A nanobody against an acidic helical face of a carrier domain

A protein surface rich in aspartate and glutamate is an awkward thing to bind. Carboxylates are well hydrated, so a binder that covers them must replace that water with accurately placed polar partners, while finding enough nonpolar surface to pack against. The site considered here, a mostly helical face of a carrier domain-containing protein from Micromonosporaceae, posed this problem for a 123-residue nanobody.

Target sequence: MSDQVMALAVARVWREVLGMHHAGPHDGFFDLGGDSLVATKLVARLRKELGIQVSLLTIFENPTIAELVDELQVLDELESDAHA

Starting nanobody: QVQLQESGGGLVQAGGSLRLTCALSERISGISTLGWFRQPPGKEREFVASLHVTFGTTHYTDSVKGRFTISRDNAENTLYLQMNSLKTEDTAVYYCAAIPKRSGRIDRRYAYWGQGTQVTVSS

Folding the sequences together gives this model.
């Protein structure tokens, strides 16, 4: 998945889970009213709809769209490098 | 390991313009955020501007808003700082810097730094 496609898809799901369609890439998930339950929904949707393997801890450590996308792009890069 | 090299500094009169360039040794794909900092004479290094690579969002310190523009060239691994309406207070050594993309719980901080380029604004 290209970096731009991933970024758009992650941002869409992130905003939908919070119901915050105008959230910017640097707005905080928990500052906008997210909690552990909503974060669990985010994880579930990222796994199911996008095939992105993330943990709840990943959401807590990367509470903005930009931080989360940066982290997931690193993980995707490492998986691609394993493809000799 | 990303190496950064600034250029474009010099002597300019107040009200003038100058464009700083930062060349990166490797692809920007491993970089989260690019930034410019400056160190005025006798003062600590201070933030000037930043650009998030994926989202293109920019941030500026208040004293440069409307006068400075951070940008990059996707094809050339190059970061720019366009400095207009320069003031004597802008006199400093300017540094480009980068925050790498991170994995796990690593602190988000500028880990790669250039050597700096001198900007001197005369009245």
């Amino acid at each position: 998945m290209s970096d731009q496609v991933m970024a758009l898809a992650v941002a869409r799901v992130w905003r939908e889970v919070l119901g915050m369609h105008h959230a910017g890439p640097h707005d905080g998930f928990f500052d906008l009213g997210g909690d552990s339950l909503v974060a669990t929904k985010l994880v579930a949707r990222l796994r199911k709809e996008l095939g992105i393997q993330v943990s709840l801890l990943t959401i807590f450590e990367n509470p903005t769209i930009a931080e989360l996308v940066d982290e997931l792009q690193v993980l995707d890069e490492l998986e691609s490098d394993a493809h000799a | 390991q990303v190496q950064l090299q600034e250029s474009g500094g010099g002597l300019v009169q107040a009200g003038g313009s100058l464009r700083l360039t930062c060349a990166l040794s490797e692809r920007i794909s491993g970089i989260s955020t690019l930034g410019w900092f400056r160190q005025p004479p006798g003062k600590e290094r201070e933030f000037v501007a930043s650009l998030h690579v994926t989202f293109g969002t920019t941030h500026y310190t208040d004293s440069v808003k409307g006068r400075f523009t951070i940008s990059r060239d996707n094809a050339e691994n190059t970061l720019y700082l366009q400095m207009n309406s320069l003031k004597t207070e802008d006199t400093a050594v300017y540094y480009c810097a980068a925050i790498p993309k991170r994995s796990g719980r690593i602190d988000r901080r500028y880990a790669y730094w250039g050597q700096g380029t001198q900007v001197t604004v005369s009245s």

All structures and binding outcomes described here came from computation, not from experiment. Residues are numbered sequentially along each chain, not by an antibody scheme, and belong to the nanobody unless marked as the target's.

At the start, S32 in CDR1 hydrogen-bonded to target D70. CDR2 covered target H26 and a neighbouring nonpolar patch, while the lysine and arginines of CDR3 met target D3, E61 and E67. Each variant was made from, and compared with, the current lead, initially this starting design.

Variant 1. R109→E ranked better and became the current lead. Neither side chain at this CDR3 position made a steady contact with the target. Elsewhere, T54 lost its hydrogen bond to target Q73, and R108 lost one to the backbone of target E61. The contacts therefore did not explain the gain.

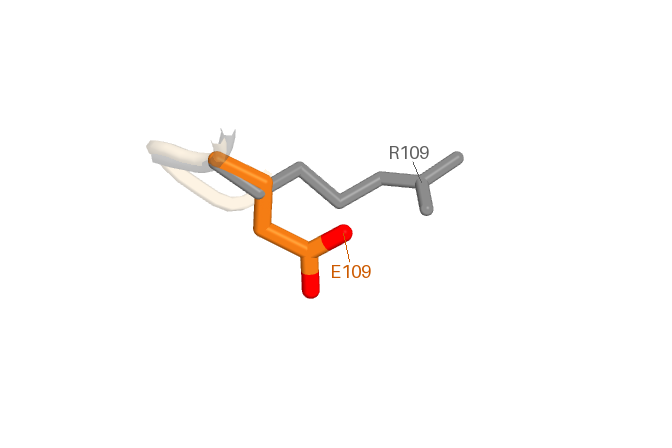
R109→E, with no target residue near enough to draw; in the close-ups, old side chains are gray, new ones orange and target residues blue. Each close-up shows one of several predicted models, with close polar atoms joined by dashes; a bond that most other predictions lack is treated as absent in the text.

Variant 2. H52→R/F55→M/S103→G ranked far worse, and no reliable pose emerged. In CDR2, H52 had packed against target H26 and A66 and hydrogen-bonded to target D70, while F55 had covered the nonpolar patch of target A7, P25, I65, A66 and V69. S103 in CDR3 had only grazed the surface. A long arginine may not have fitted the histidine's place, but the three effects could not be separated.

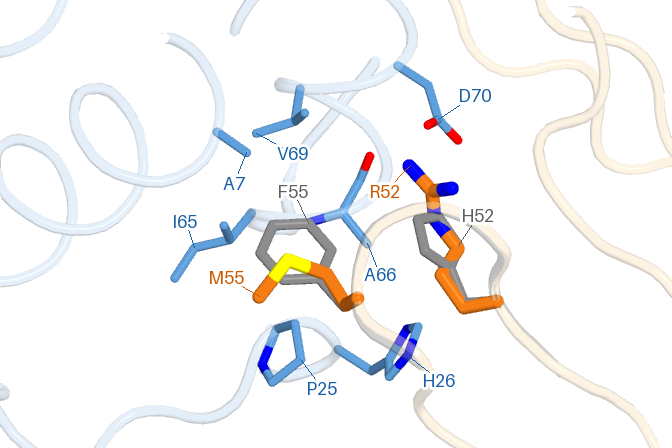
F55→M and H52→R laid onto the earlier pose, with target P25, H26, A66, V69 and D70.

Variant 3. H52→Y/T57→Q/S103→K underperformed badly in silico and could not be placed with confidence. Besides exchanging H52 for a larger ring, it lengthened T57 in CDR2, which had rested on target P25 and H26 and hydrogen-bonded to the latter. Crowding around that target loop was a possible cause.

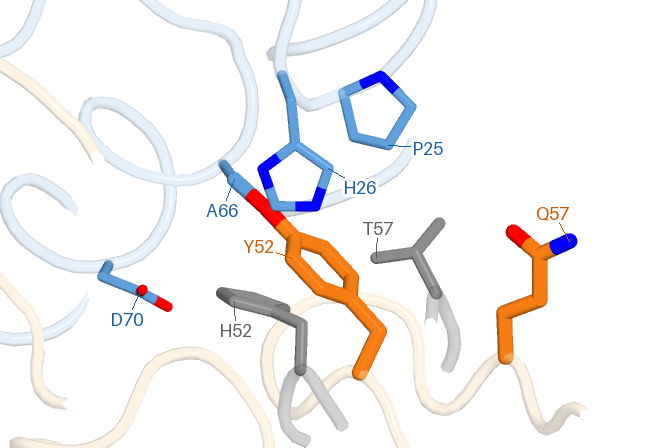
H52→Y and T57→Q, with target P25, H26, A66 and D70.

Variant 4. K101→V/G104→N/R105→F, all in CDR3, was predicted to be very harmful, leaving the binding mode uncertain. K101 had lain against target D70 and hydrogen-bonded to target Q73, which valine's side chain cannot do. The backbones of G104 and R105 had bonded to target E71 and E61, respectively. Lost polar chemistry or an altered loop shape could have been responsible.

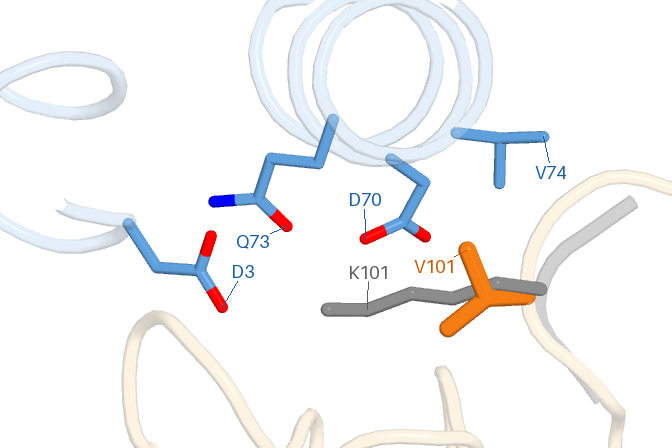
K101→V laid onto the earlier pose, with target D3, D70, Q73 and V74.

Variant 5. S32→R/R102→L/R108→I ranked far below the current lead, without a dependable pose. S32 had supplied a small hydroxyl to target D70. In CDR3, R108 had packed on target E67 and hydrogen-bonded to its backbone and to target N62, whereas R102 had made only glancing contact. Isoleucine offers no side-chain donors, and arginine is much bulkier than serine, so either might have disrupted these bonds.

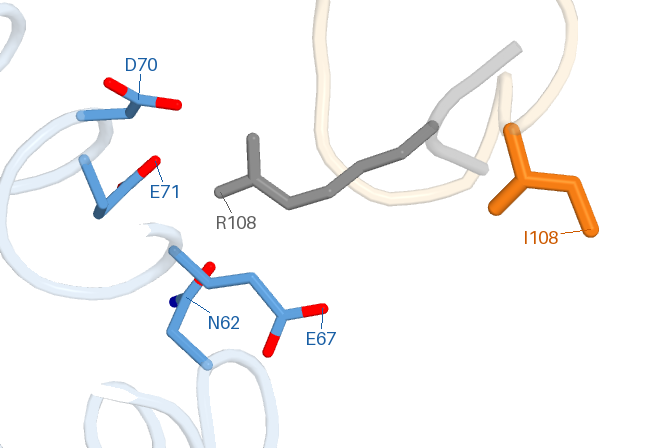
R108→I laid onto the earlier pose, with target N62, E67, D70 and E71.

Variant 6. With S32→D/K101→R/R102→L, the design again ranked far worse and had no convincing pose. Aspartate at 32 would have faced the like charge of target D70. Arginine at 101 kept the positive charge but changed the shape of the group that had met target Q73. None of the replacements was isolated, so repulsion remained a conjecture.

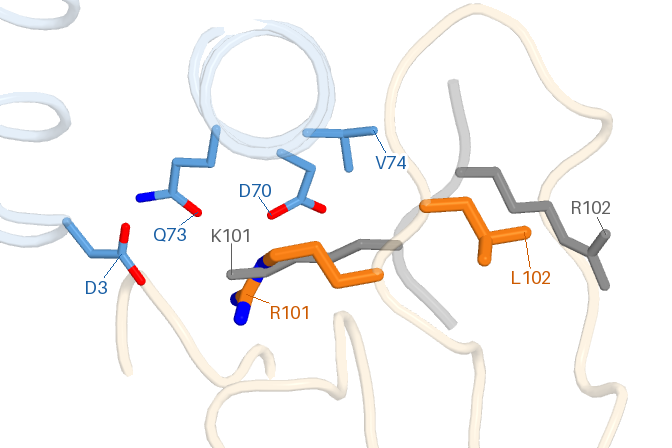
K101→R and R102→L laid onto the earlier pose, with target D3, D70, Q73 and V74.

Variant 7. S29→R/F55→M/I106→T outperformed the current lead in silico, and all three were carried forward. R29 in CDR1 formed salt bridges with target D3 and E77, and T106 in CDR3 packed on target E61, where their predecessors had made no steady contact. M55 kept most of the nonpolar patch but gave up target A7. In addition, T54 packed on target V69 and regained target Q73, and S103 hydrogen-bonded to target E71. No single replacement could be credited from this comparison.

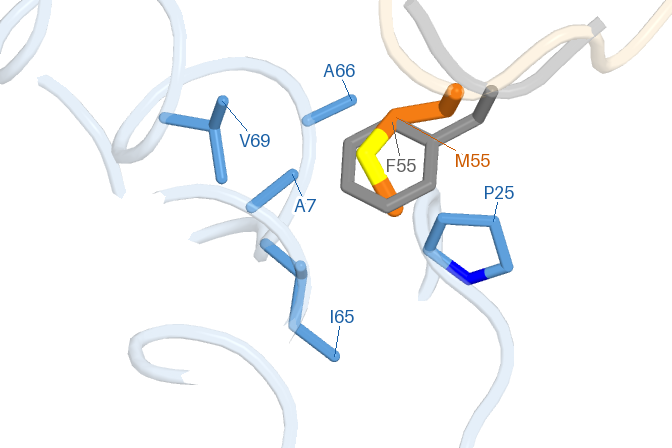
F55→M, with target A7, P25, I65, A66 and V69.

Variant 8. R102→K was predicted to be harmless but no improvement, and was not kept. Arginine had brushed target E71 and V74, whereas lysine hydrogen-bonded to target N62. Either basic residue apparently served, and the new bond brought no net benefit.

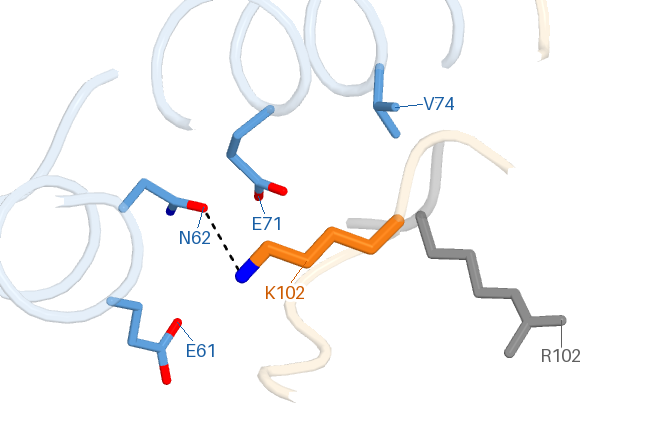
R102→K, with target E61, N62, E71 and V74.

Variant 9. I28→L/R102→K/S103→K ranked about level with the current lead, which stayed. Position 28 in CDR1 had no steady target contact with either side chain, and K102 only skimmed target E71. K103 exchanged serine's hydrogen bond to target E71 for packing on target L75, suggesting that this bond was dispensable.

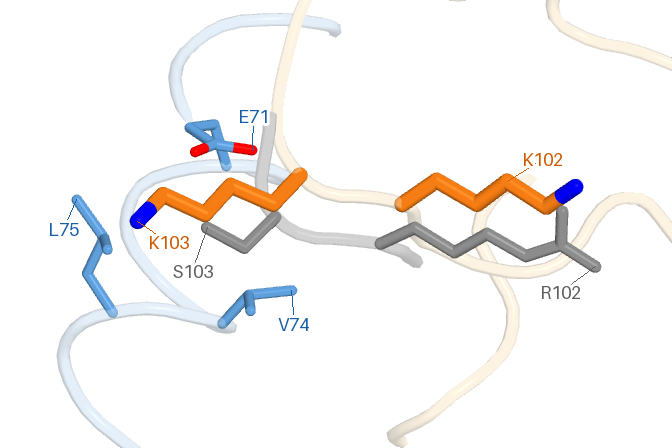
S103→K and R102→K, with target E71, V74 and L75.

Variant 10. The reversion R29→S ranked about the same and was not adopted. It removed the salt bridges to target D3 and E77 with no evident penalty. Exposed ion pairs often gain little over hydration, which may have applied here. The gain in variant 7 therefore probably came from its other replacements.

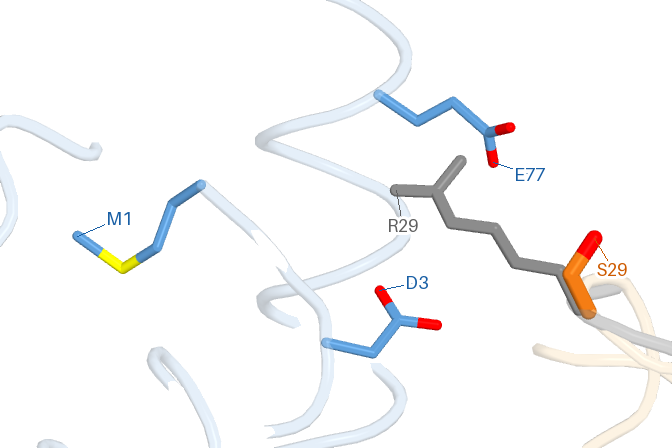
R29→S, with target M1, D3 and E77.

Variant 11. T54→I/S103→R/T106→G ranked far worse. In CDR2, I54 still packed on target V69 and also touched target D3, but had no hydroxyl for target Q73. R103 left target E71 for target V74 and L78, and G106 lost the packing on target E61. Lost polar contacts or a more flexible CDR3 may have outweighed the new packing, though the blame could not be assigned.

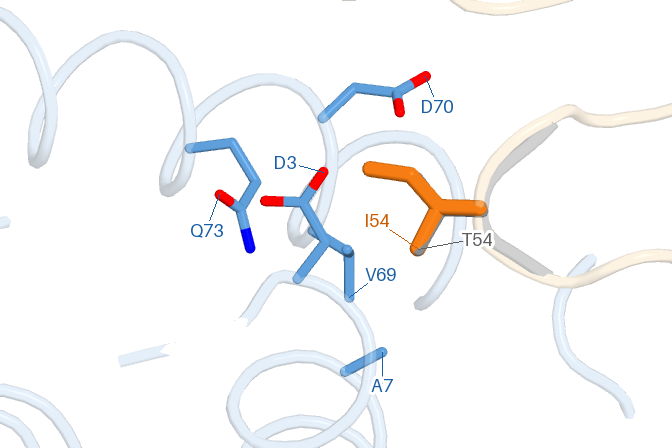
T54→I, with target D3, A7, V69, D70 and Q73.

Variant 12. I28→L/S103→K/R105→N was predicted to be helpful and became the current lead. L28 and K103 made no steady target contacts, and N105, like the arginine before it, hardly touched target E61. R102 gained a hydrogen bond to target N62, while the backbone of G104 lost its bond to target E71. Comparison with variant 9 hinted at R105→N, but the two also differed at 102, and the contacts offered no clear explanation.

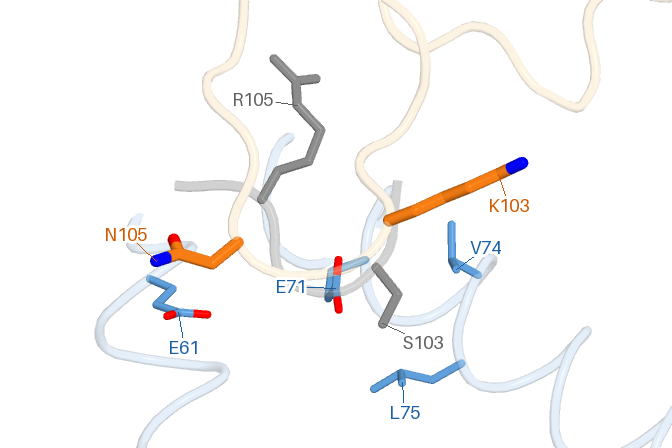
R105→N and S103→K, with target E61, E71, V74 and L75.

Variant 13. H52→Q alone underperformed severely in silico, and no trustworthy pose remained. Glutamine can donate a hydrogen bond, but it lacks the compact ring that had packed against target H26 and A66 while bonding to target D70. Histidine's combination of shape and polarity probably mattered, consistent with variants 2 and 3.

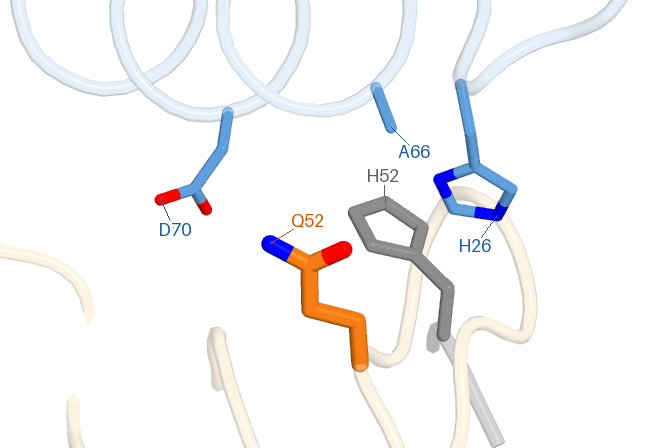
H52→Q, with target H26, A66 and D70.

Variant 14. The triple reversion R29→S/M55→F/N105→R ranked worse. S29 lost the salt bridge to target E77, and R105 remained at the fringe of target E61. F55 added target A7 and I65 to methionine's contacts, but T54 stopped packing on target V69. Since R29→S had been neutral earlier, suspicion fell on positions 55 and 105.

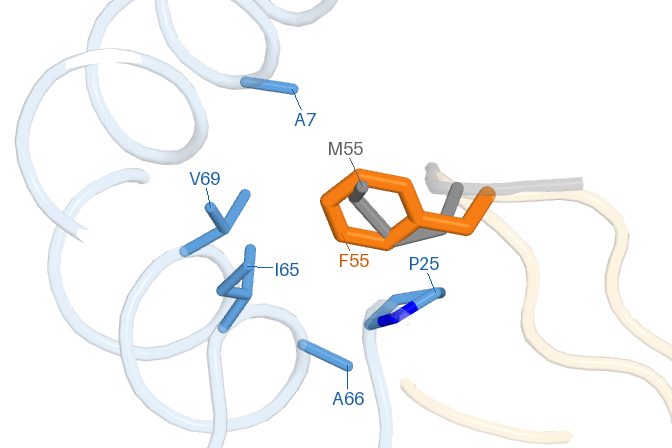
M55→F, with target A7, P25, I65, A66 and V69.

Variant 15. R29→K/S32→N/K101→N was predicted to be strongly harmful, and its pose was unresolved. The old side chains had engaged target E77 (R29), D70 (S32), and D70, Q73 and V74 (K101). All the replacements were polar, but their reach differed. Because position 29 had tolerated even serine, the two changes around target D70 seemed likelier causes.

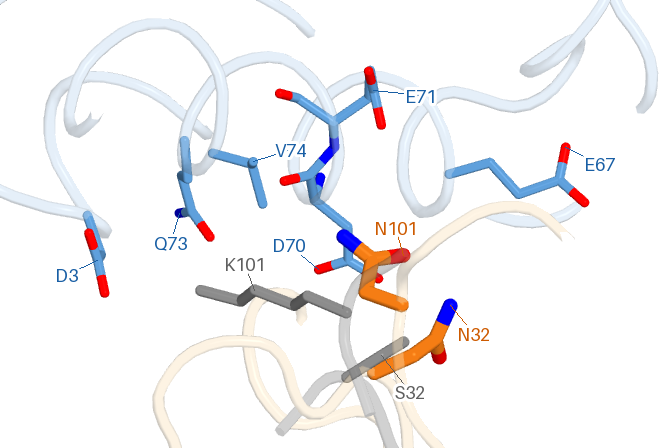
K101→N and S32→N laid onto the earlier pose, with target D70, E71, Q73 and V74.

Variant 16. On its own, K101→N ranked far worse. Asparagine still packed on target D70 and hydrogen-bonded to its backbone, but no longer reached target Q73 or V74. The pose shifted, and R102 lost its bond to target N62. A short, neutral amide apparently could not replace lysine's long chain and charged tip.

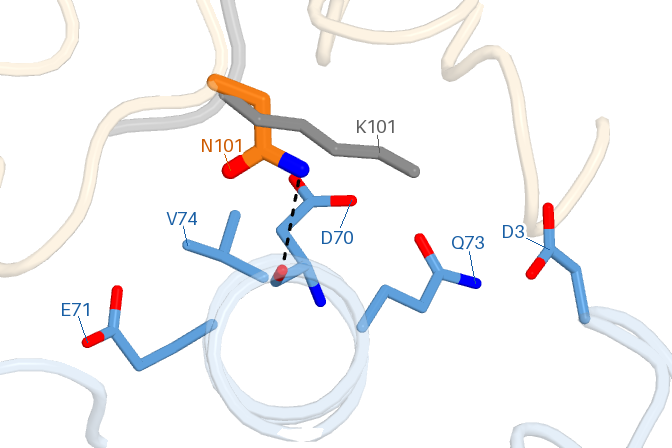
K101→N, with target D3, D70, E71, Q73 and V74.

Variant 17. K101→Y also underperformed by a wide margin in silico, with no credible placement. Tyrosine has length and a hydrogen-bond donor, but is rigid, broad and uncharged. Lysine's slender, flexible cation probably suited the path across target D70 and V74 to Q73 better.

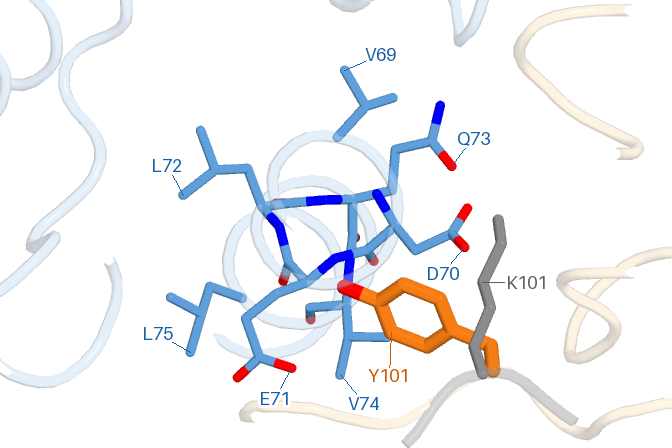
K101→Y laid onto the earlier pose, with target D70, Q73, V74 and their neighbours.

Variant 18. M55→F ranked worse, so methionine stayed. As in variant 14, phenylalanine touched target A7 and I65 as well as P25, A66 and V69, while T54 lost its packing on target V69. Flexible methionine may have let both CDR2 residues settle onto the patch. This isolated result supported a role for F55→M in the gain of variant 7.

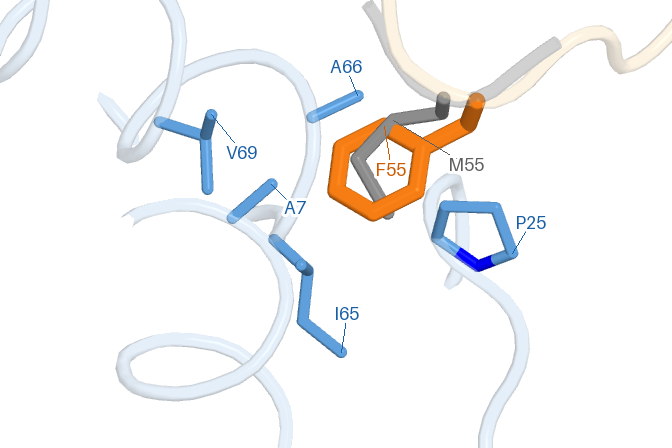
M55→F, with target A7, P25, I65, A66 and V69.

The best design overall was variant 12, carrying I28→L/S29→R/F55→M/S103→K/R105→N/I106→T/R109→E. It ranked far better than the start, and its predicted interface was moderately confident.

Final nanobody: QVQLQESGGGLVQAGGSLRLTCALSERLRGISTLGWFRQPPGKEREFVASLHVTMGTTHYTDSVKGRFTISRDNAENTLYLQMNSLKTEDTAVYYCAAIPKRKGNTDREYAYWGQGTQVTVSS

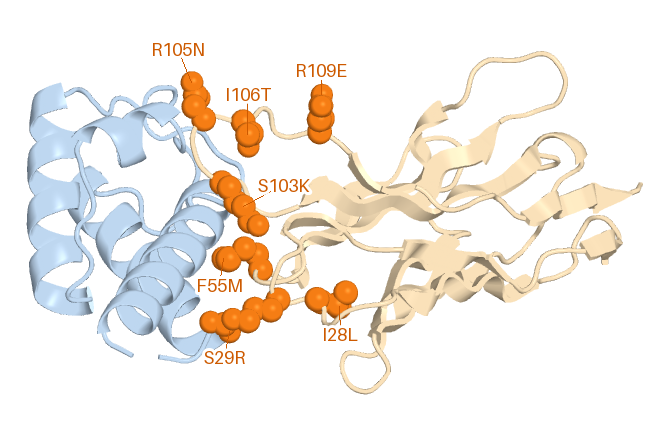
The final complex, with the target pale blue, the nanobody pale orange and side chains that differ from the start as orange spheres.

For this target, the predictions favored closely fitted side chains around target D70: histidine at 52, also packing on target H26 and A66, and lysine at 101, extending to target Q73 and V74. On the patch of target P25, A66 and V69, they preferred methionine at 55 to phenylalanine. They were also consistent with keeping small hydroxyl residues at 32, 54 and 57, for target D70, Q73 and H26, and arginine at 108, for target E61, N62 and E67, although these were only changed in combination. Position 102 accepted arginine or lysine, and the salt bridges from 29 appeared optional.

The predictions argued against replacing H52 or K101, even with other polar residues, and more tentatively against bulk or negative charge at 32. They also cautioned against simply adding cations or contacts. Despite the acidic site, two of the improving variants removed an arginine, and the side chain that touched more of the nonpolar patch ranked worse.